Designing a minibinder against ribosomal RNA large subunit methyltransferase H

The target is ribosomal RNA large subunit methyltransferase H from Roseobacter denitrificans.

Target sequence: MRIHIIAVGRLRAGPEKDLIGDYLTRFARSGRALGLGPARVVEVEDRKNGGMGNEAALLRRAIPDGALIAVLDERGRVESSPDFAQRLAGWRDQGRGDLALVIGGADGIDPALRAEADFALSLGKMVWPHMLVRVMLAEQLYRAASILAGAPYHRN

Starting binder: QSLAELPEPEQRGWYLAIEYMRKAVERGPGEFTEESIDEFLRRFPPDAQRTARRILREVLRENEARERRR

Folding the sequences together gives this model.
């Protein structure tokens, strides 16, 4: 199952971008035998600052046809790492070819796009810096693959 | 500056900050505090602690500022 992290906003060069790259590289390696990954980042940028509706149009264009859509939303489900791992495995076992993990802009995810989503994931009630949200999601993917593989990362 | 160009303890500090954030999400609301940060980090080398604390305190300050604007 290919994974697409589709996010509003361009991440600058720096530690956050490098962490995302490292976690997704580790995920690709651990996930290969599991039928999970690779994962890629797709950034969309609204130069007009047209709000959630315009961001949703850009995000929608980046979602592969027939992809399972999971949005990041504070009202979504908070899952433990083992529960998230089982969710990914369940989607893979359903024969889903593509998973889109969608991150909205500063004002959150557009309600119409959220209503189209198959799942809503929450990172809890904290306000995370936008640069760290993608890092956390990339880490969660790698941790999920490690759990499914029985690797020791989850305990570290 | 890229992650690999940082001193190794600072690189470790970044990974520790992300691990703390993951655990805080999974424990539920109110677990992201100065006390909880200190408790998590005290077993690690001082240089790694400094980098992780800097990152996590910035997140905590942003949340405190958001709560005041409500």
């Amino acid at each position: 199952m290919r994974i697409h992290i589709i996010a509003v906003g361009r991440l600058r060069a720096g530690p956050e971008k490098d962490l995302i790259g490292d976690y997704l590289t580790r995920f690709a390696r651990s996930g290969r035998a599991l039928g999970l990954g690779p994962a890629r980042v797709v950034e969309v940028e609204d130069r007009k600052n047209g709000g959630m509706g315009n961001e949703a149009a850009l995000l929608r264009r980046a979602i592969p046809d027939g992809a399972l859509i999971a949005v990041l939303d504070e009202r979504g489900r908070v899952e433990s790492s083992p529960d998230f791992a089982q969710r990914l495995a369940g989607w893979r076992d359903q024969g889903r070819g593509d998973l889109a993990l969608v991150i909205g802009g500063a004002d959150g995810i557009d309600p119409a796009l959220r209503a189209e989503a198959d799942f809503a994931l929450s990172l809890g009630k904290m306000v995370w810096p936008h640069m760290l949200v993608r890092v956390m999601l990339a880490e969660q993917l790698y941790r999920a693959a490690s759990i499914l593989a029985g690797a020791p990362y989850h305990r570290n | 500056q890229s992650l690999a160009e940082l001193p190794e303890p600072e690189q470790r500090g970044w990974y520790l900050a992300i691990e703390y954030m993951r655990k805080a999400v999974e424990r539920g609301p109110g677990e992201f505090t100065e006390e909880s940060i200190d408790e998590f980090l005290r077993r690690f080398p001082p240089d790694a602690q400094r980098t992780a604390r800097r990152i996590l305190r910035e997140v905590l300050r942003e949340n405190e500022a958001r709560e005041r604007r409500r």

All structures and outcomes here come from computation, not from experiment.

The first candidate puts phenylalanine in place of the binder's Leu3 and glutamine in place of Met21. With these edits, binding would probably be compromised. Phe3 keeps leucine's contacts with the target's Pro15, Asp18 and Leu19. Met21 lies against the target's Trp128, Leu132 and Met136, while Gln21 loses Leu132. A polar amide may suit that greasy patch poorly.

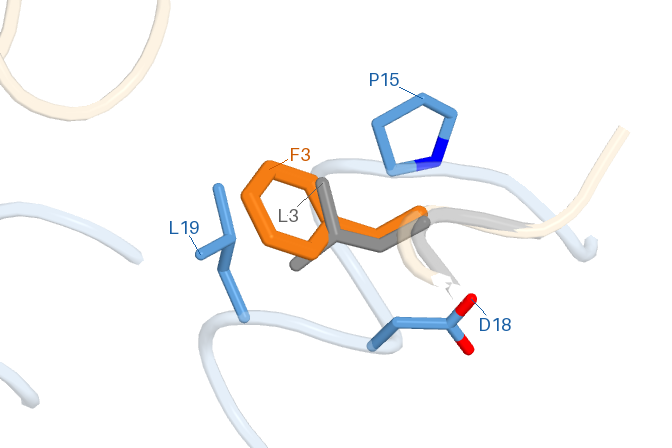
Phenylalanine in place of Leu3, with the old side chain gray, the new one orange and the target's Pro15, Asp18 and Leu19 blue. Here and below, any dashes link polar atoms that lie close in one sampled model; the description keeps to bonds found in a majority of the models.

Next comes tryptophan in place of Phe32 with tyrosine in place of Arg66. This variant is a drop, with weaker predicted binding. Trp32 still touches the target's Met126 and Trp128. Tyr66 stays against the target's Val127 but, being uncharged, forfeits the salt bridge to Glu74, a plausible cost.

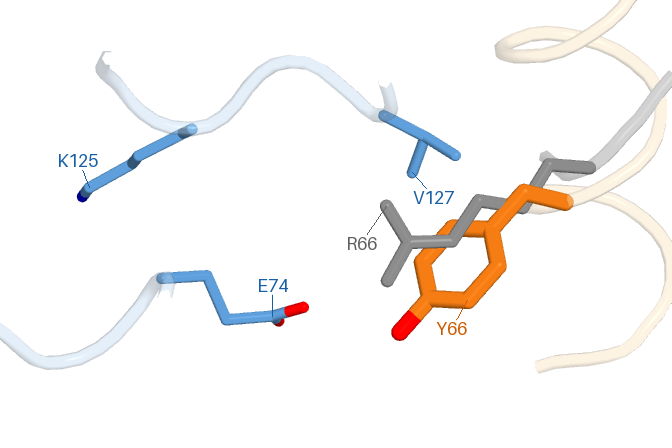
Tyrosine in place of Arg66, with the target's Glu74, Lys125 and Val127.

Another candidate pairs phenylalanine in place of Leu3 with tyrosine in place of Phe32. It is predicted to bind more strongly than the running best. Both loop residues keep their partners, while the binder's Leu6, Trp14 and Pro29 pick up the target's Pro15, Leu132 and Lys125, respectively. The larger side chains may seat the binder more snugly, though neither can be credited alone. Both edits carry forward.

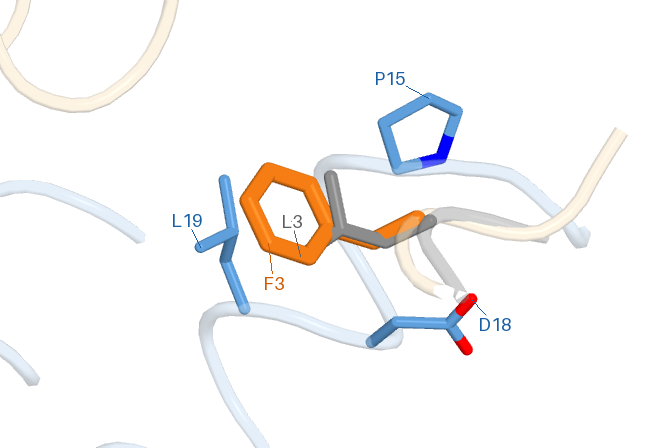
Phenylalanine in place of Leu3, with the target's Pro15, Asp18 and Leu19.

Basically, valine in place of Leu6 with tryptophan in place of Asn63 pushes predicted binding sharply downward. The shorter Val6 no longer reaches the target's Pro15. Trp63, on the third helix, covers the target's Lys125, Met126 and Val127 but lacks asparagine's hydrogen bond to the Val127 backbone. Extra bulk seems a poor trade for that bond.

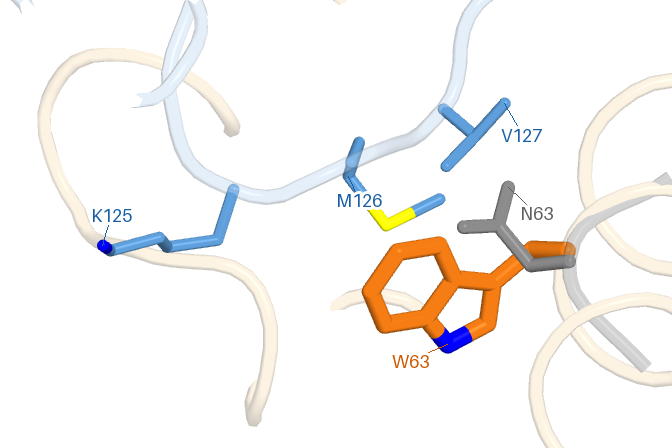
Tryptophan in place of Asn63, with the target's Lys125, Met126 and Val127.

If the binder takes glutamate in place of Leu6 and methionine in place of Ile18, it is expected to bind much less strongly. Glu6 leaves the target's Pro15, and Phe3 slips off Pro15 and Asp18, perhaps because the new acid disturbs the loop near an acidic surface. On the first helix, Met18 trades the target's Tyr23 for Met136.

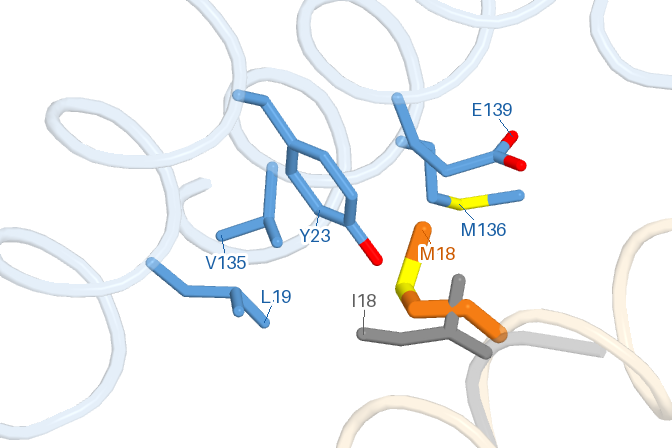
Methionine in place of Ile18, with the target's Tyr23, Val135, Met136 and Glu139.

With leucine in place of Met21 and phenylalanine in place of Tyr32, binding would probably suffer. Leu21 misses the target's Leu132, and Phe32 loses Trp128. Leucine is hydrophobic too, so methionine's reach and flexibility may matter here.

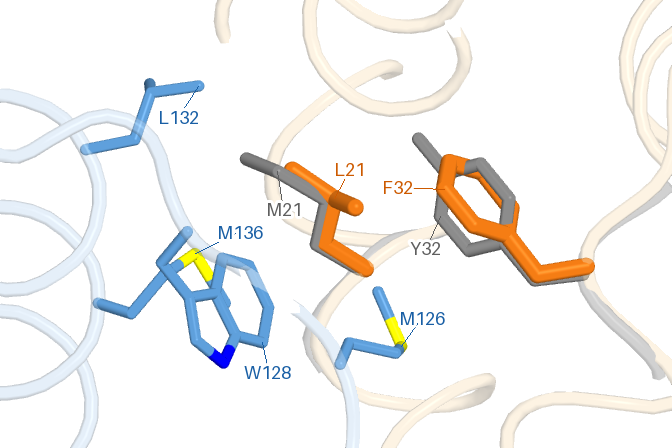
Leucine in place of Met21 and phenylalanine in place of Tyr32, with the target's Met126, Trp128, Leu132 and Met136.

The variant with lysine in place of Glu19 and glutamine in place of Glu26 is a drop, predicted to bind far worse. In the running best, Glu19 pairs with the target's Arg143 and Glu26 rests against Ser80. The variant has no reliable placement, so its contacts cannot be read, but replacing acids near an arginine with a base and an amide could well be unfavorable.

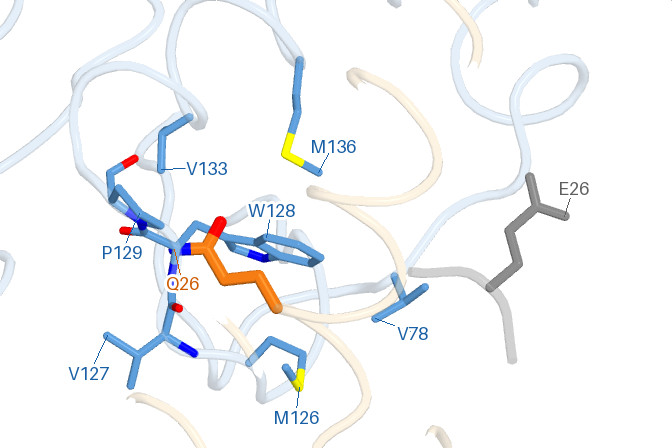
Glutamine in place of Glu26, with the variant overlaid on the earlier design's pose and the target's Val78, Met126, Trp128 and Met136 drawn.

Now take arginine in place of Ser2 and methionine in place of Glu62. This candidate is modelled to bind more strongly than the running best. Both old residues only graze the target. Arg2 forms a salt bridge with the target's Asp18, and Met62 settles against Val127 and Pro129. Each matches the local chemistry, so either or both could be responsible. Both join the running best.

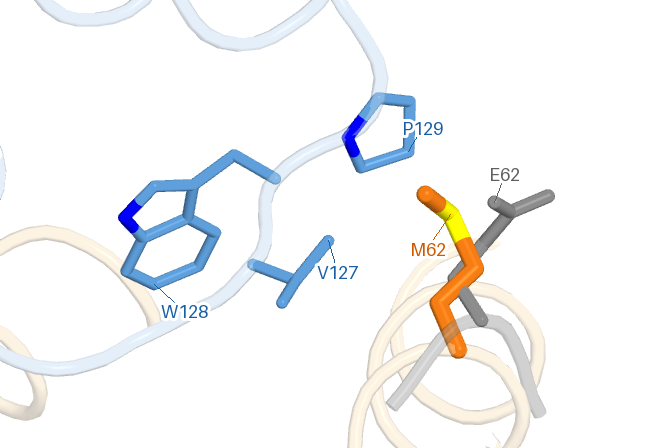
Methionine in place of Glu62, with the target's Val127, Trp128 and Pro129.

Arginine in place of Met21 with glutamine in place of Asn63 sends predicted binding steeply downward. Arg21 hydrogen-bonds to the target's Leu123 backbone but gives up Leu132 and brings charge into a hydrophobic patch. Gln63 loses the bond to the target's Val127, suggesting that even one extra carbon spoils the geometry.

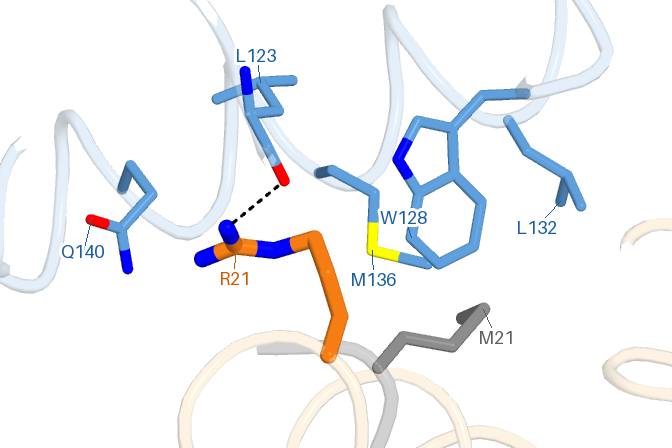
Arginine in place of Met21, with the target's Leu123, Trp128, Leu132, Met136 and Gln140.

Given tyrosine in place of Trp14 and phenylalanine in place of Val59, the binder is expected to bind much more weakly. The smaller ring at 14 keeps the target's Pro15, Glu16 and Leu19 but loses Leu132. Phe59 trades the target's Pro129 for Met126, and may crowd the binder's Tyr32, which comes off Trp128.

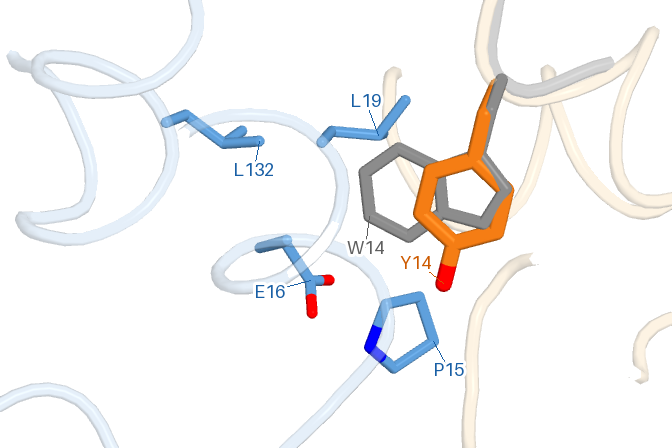
Tyrosine in place of Trp14, with the target's Pro15, Glu16, Leu19 and Leu132.

If methionine went in place of Val59 and phenylalanine in place of Asn63, binding would probably be badly compromised. Met59 shifts from the target's Trp128 to Leu132, and Phe63 cannot hydrogen-bond to Val127. The binder's Arg66 also loses its salt bridge to Glu74, as though the bulk unsettles this helix.

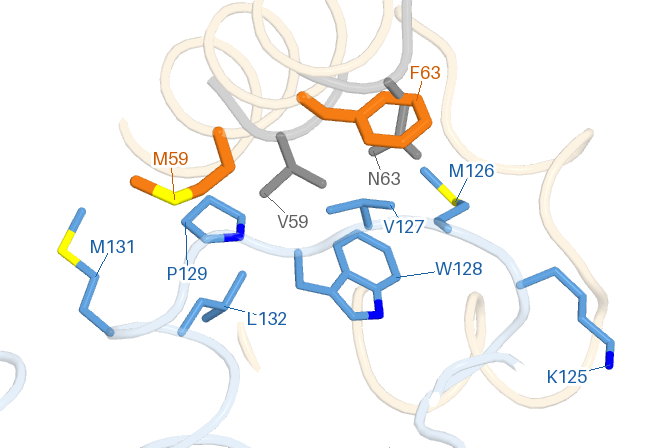
Methionine in place of Val59 and phenylalanine in place of Asn63, with the target's Met126, Val127, Trp128, Pro129 and Leu132.

The variant with aspartate in place of Arg22 and alanine in place of Val59 is a drop, computed to bind worse. Asp22 turns a like-charge encounter with the target's Arg143 into a salt bridge, but now sits near the acidic Glu139. Ala59 keeps the target's Trp128 and Pro129 with less surface to offer. Either could outweigh the new bridge.

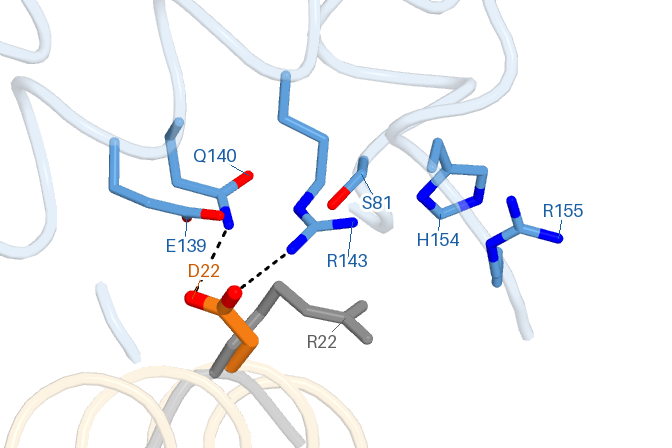
Aspartate in place of Arg22, with the target's Glu139, Gln140 and Arg143.

With isoleucine in place of Tyr15 and leucine in place of Glu58, predicted binding about equals the running best, which is retained. Tyr15 touches the target's Leu19, whereas Ile15 only brushes Leu19 and Tyr23. Position 58 goes from grazing the target's Pro129 to no consistent contact. Both positions look peripheral.

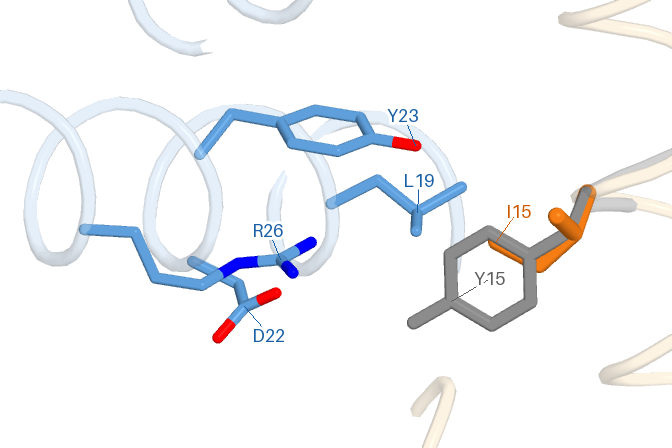
Isoleucine in place of Tyr15, with the target's Leu19, Asp22, Tyr23 and Arg26.

Phenylalanine in place of Tyr32 with leucine in place of Val59 pushes predicted binding downward. Leu59 keeps valine's partners, but Phe32 again loses the target's Trp128. That repeat points toward tyrosine being useful, although the reversal is never tested alone.

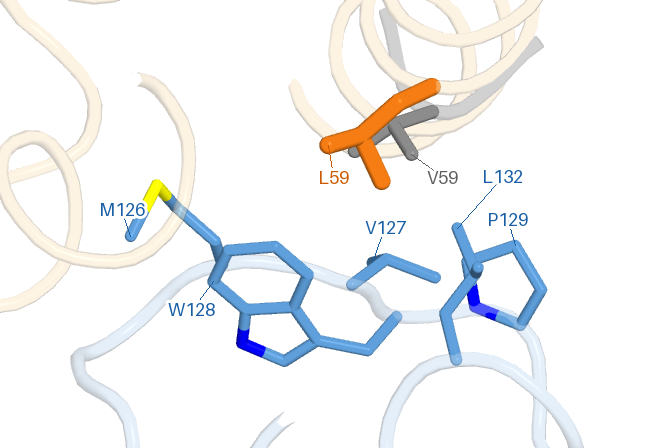
Leucine in place of Val59, with the target's Trp128 and Pro129 and their neighbors.

If the binder has aspartate in place of Arg2 and phenylalanine in place of Leu6, it is predicted to bind far less strongly. Asp2 leaves the target's Asp18 for Tyr153, Phe6 leaves Pro15 and only skims Asp22 and Arg26, and Phe3 loses Pro15 and Asp18. Repulsion between the aspartates may help displace this loop.

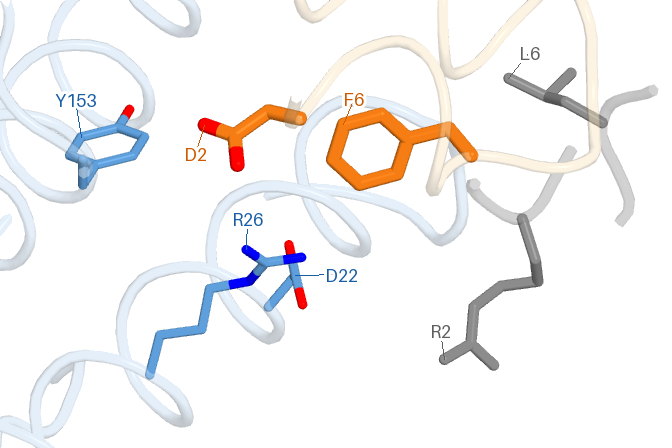
Aspartate in place of Arg2 and phenylalanine in place of Leu6, with the old binder overlaid on the new pose and the target's Asp22, Arg26 and Tyr153.

With glutamine in place of Arg2 and tyrosine in place of Phe3, binding would probably fall greatly. Gln2 abandons the target's Asp18 for Tyr153, Tyr3 has no lasting contact, and Leu6 leaves Pro15. The lost charge, the added hydroxyl or both could be dislodging the loop.

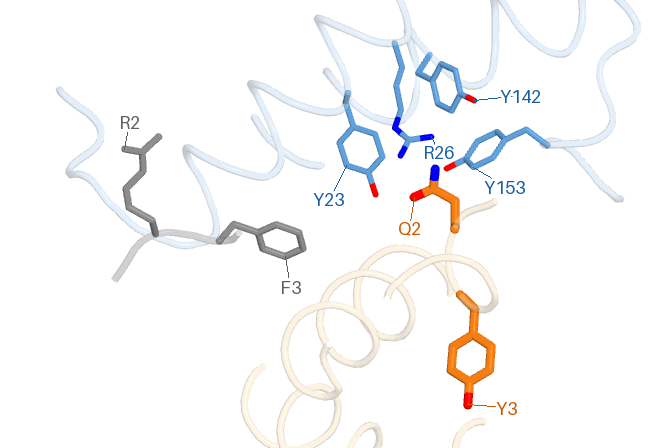
Glutamine in place of Arg2 and tyrosine in place of Phe3, with the old binder overlaid on the new pose and the target's Tyr23, Arg26, Tyr142 and Tyr153.

The variant with tyrosine in place of Arg2 and arginine in place of Tyr32 is a drop, expected to bind worse. Tyr2 hardly reaches the target's Asp18 and cannot form a salt bridge. Arg32 leaves the target's Met126 and Trp128, which appear to prefer a ring.

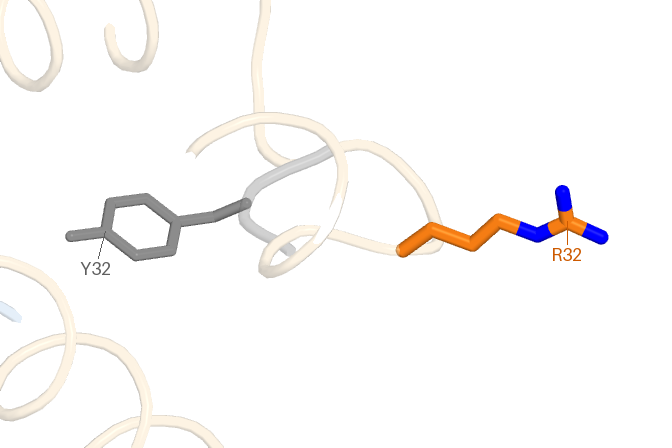
Arginine in place of Tyr32, with the old binder overlaid on the new pose and no target residue near enough to draw.

The best design overall carries Arg2, Phe3, Tyr32 and Met62, and is predicted to bind better than the start, with a confidently modelled interface: QRFAELPEPEQRGWYLAIEYMRKAVERGPGEYTEESIDEFLRRFPPDAQRTARRILREVLRMNEARERRR

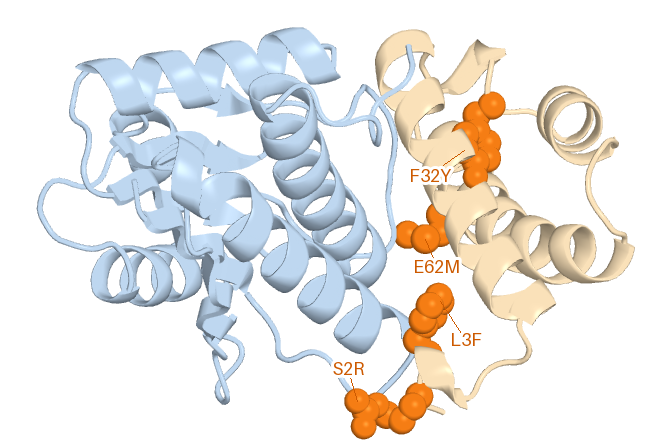
The final complex, with the target pale blue, the binder pale orange and the side chains changed from the start as orange spheres.

Because the edits come in pairs, preferences at single positions are inferences. The predictions favor an opening loop held against the target's Pro15, Asp18 and Leu19, with a positive charge at binder position 2, phenylalanine at 3 and leucine at 6. On the first helix, they favor Trp14 and Met21 reaching the target's Leu132, and Ile18 against Tyr23 and Val135. Around the target's stretch from Met126 to Pro129, they favor tyrosine at 32, a compact valine at 59, methionine at 62 and asparagine at 63 for its bond to the Val127 backbone, with Arg66 pairing with the target's Glu74.

Binder positions 15 and 58 look more forgiving. The predictions argue against acids in the opening loop, polar side chains at 21, extra bulk at 59 or 63, and removing the acids at 19 and 26 together.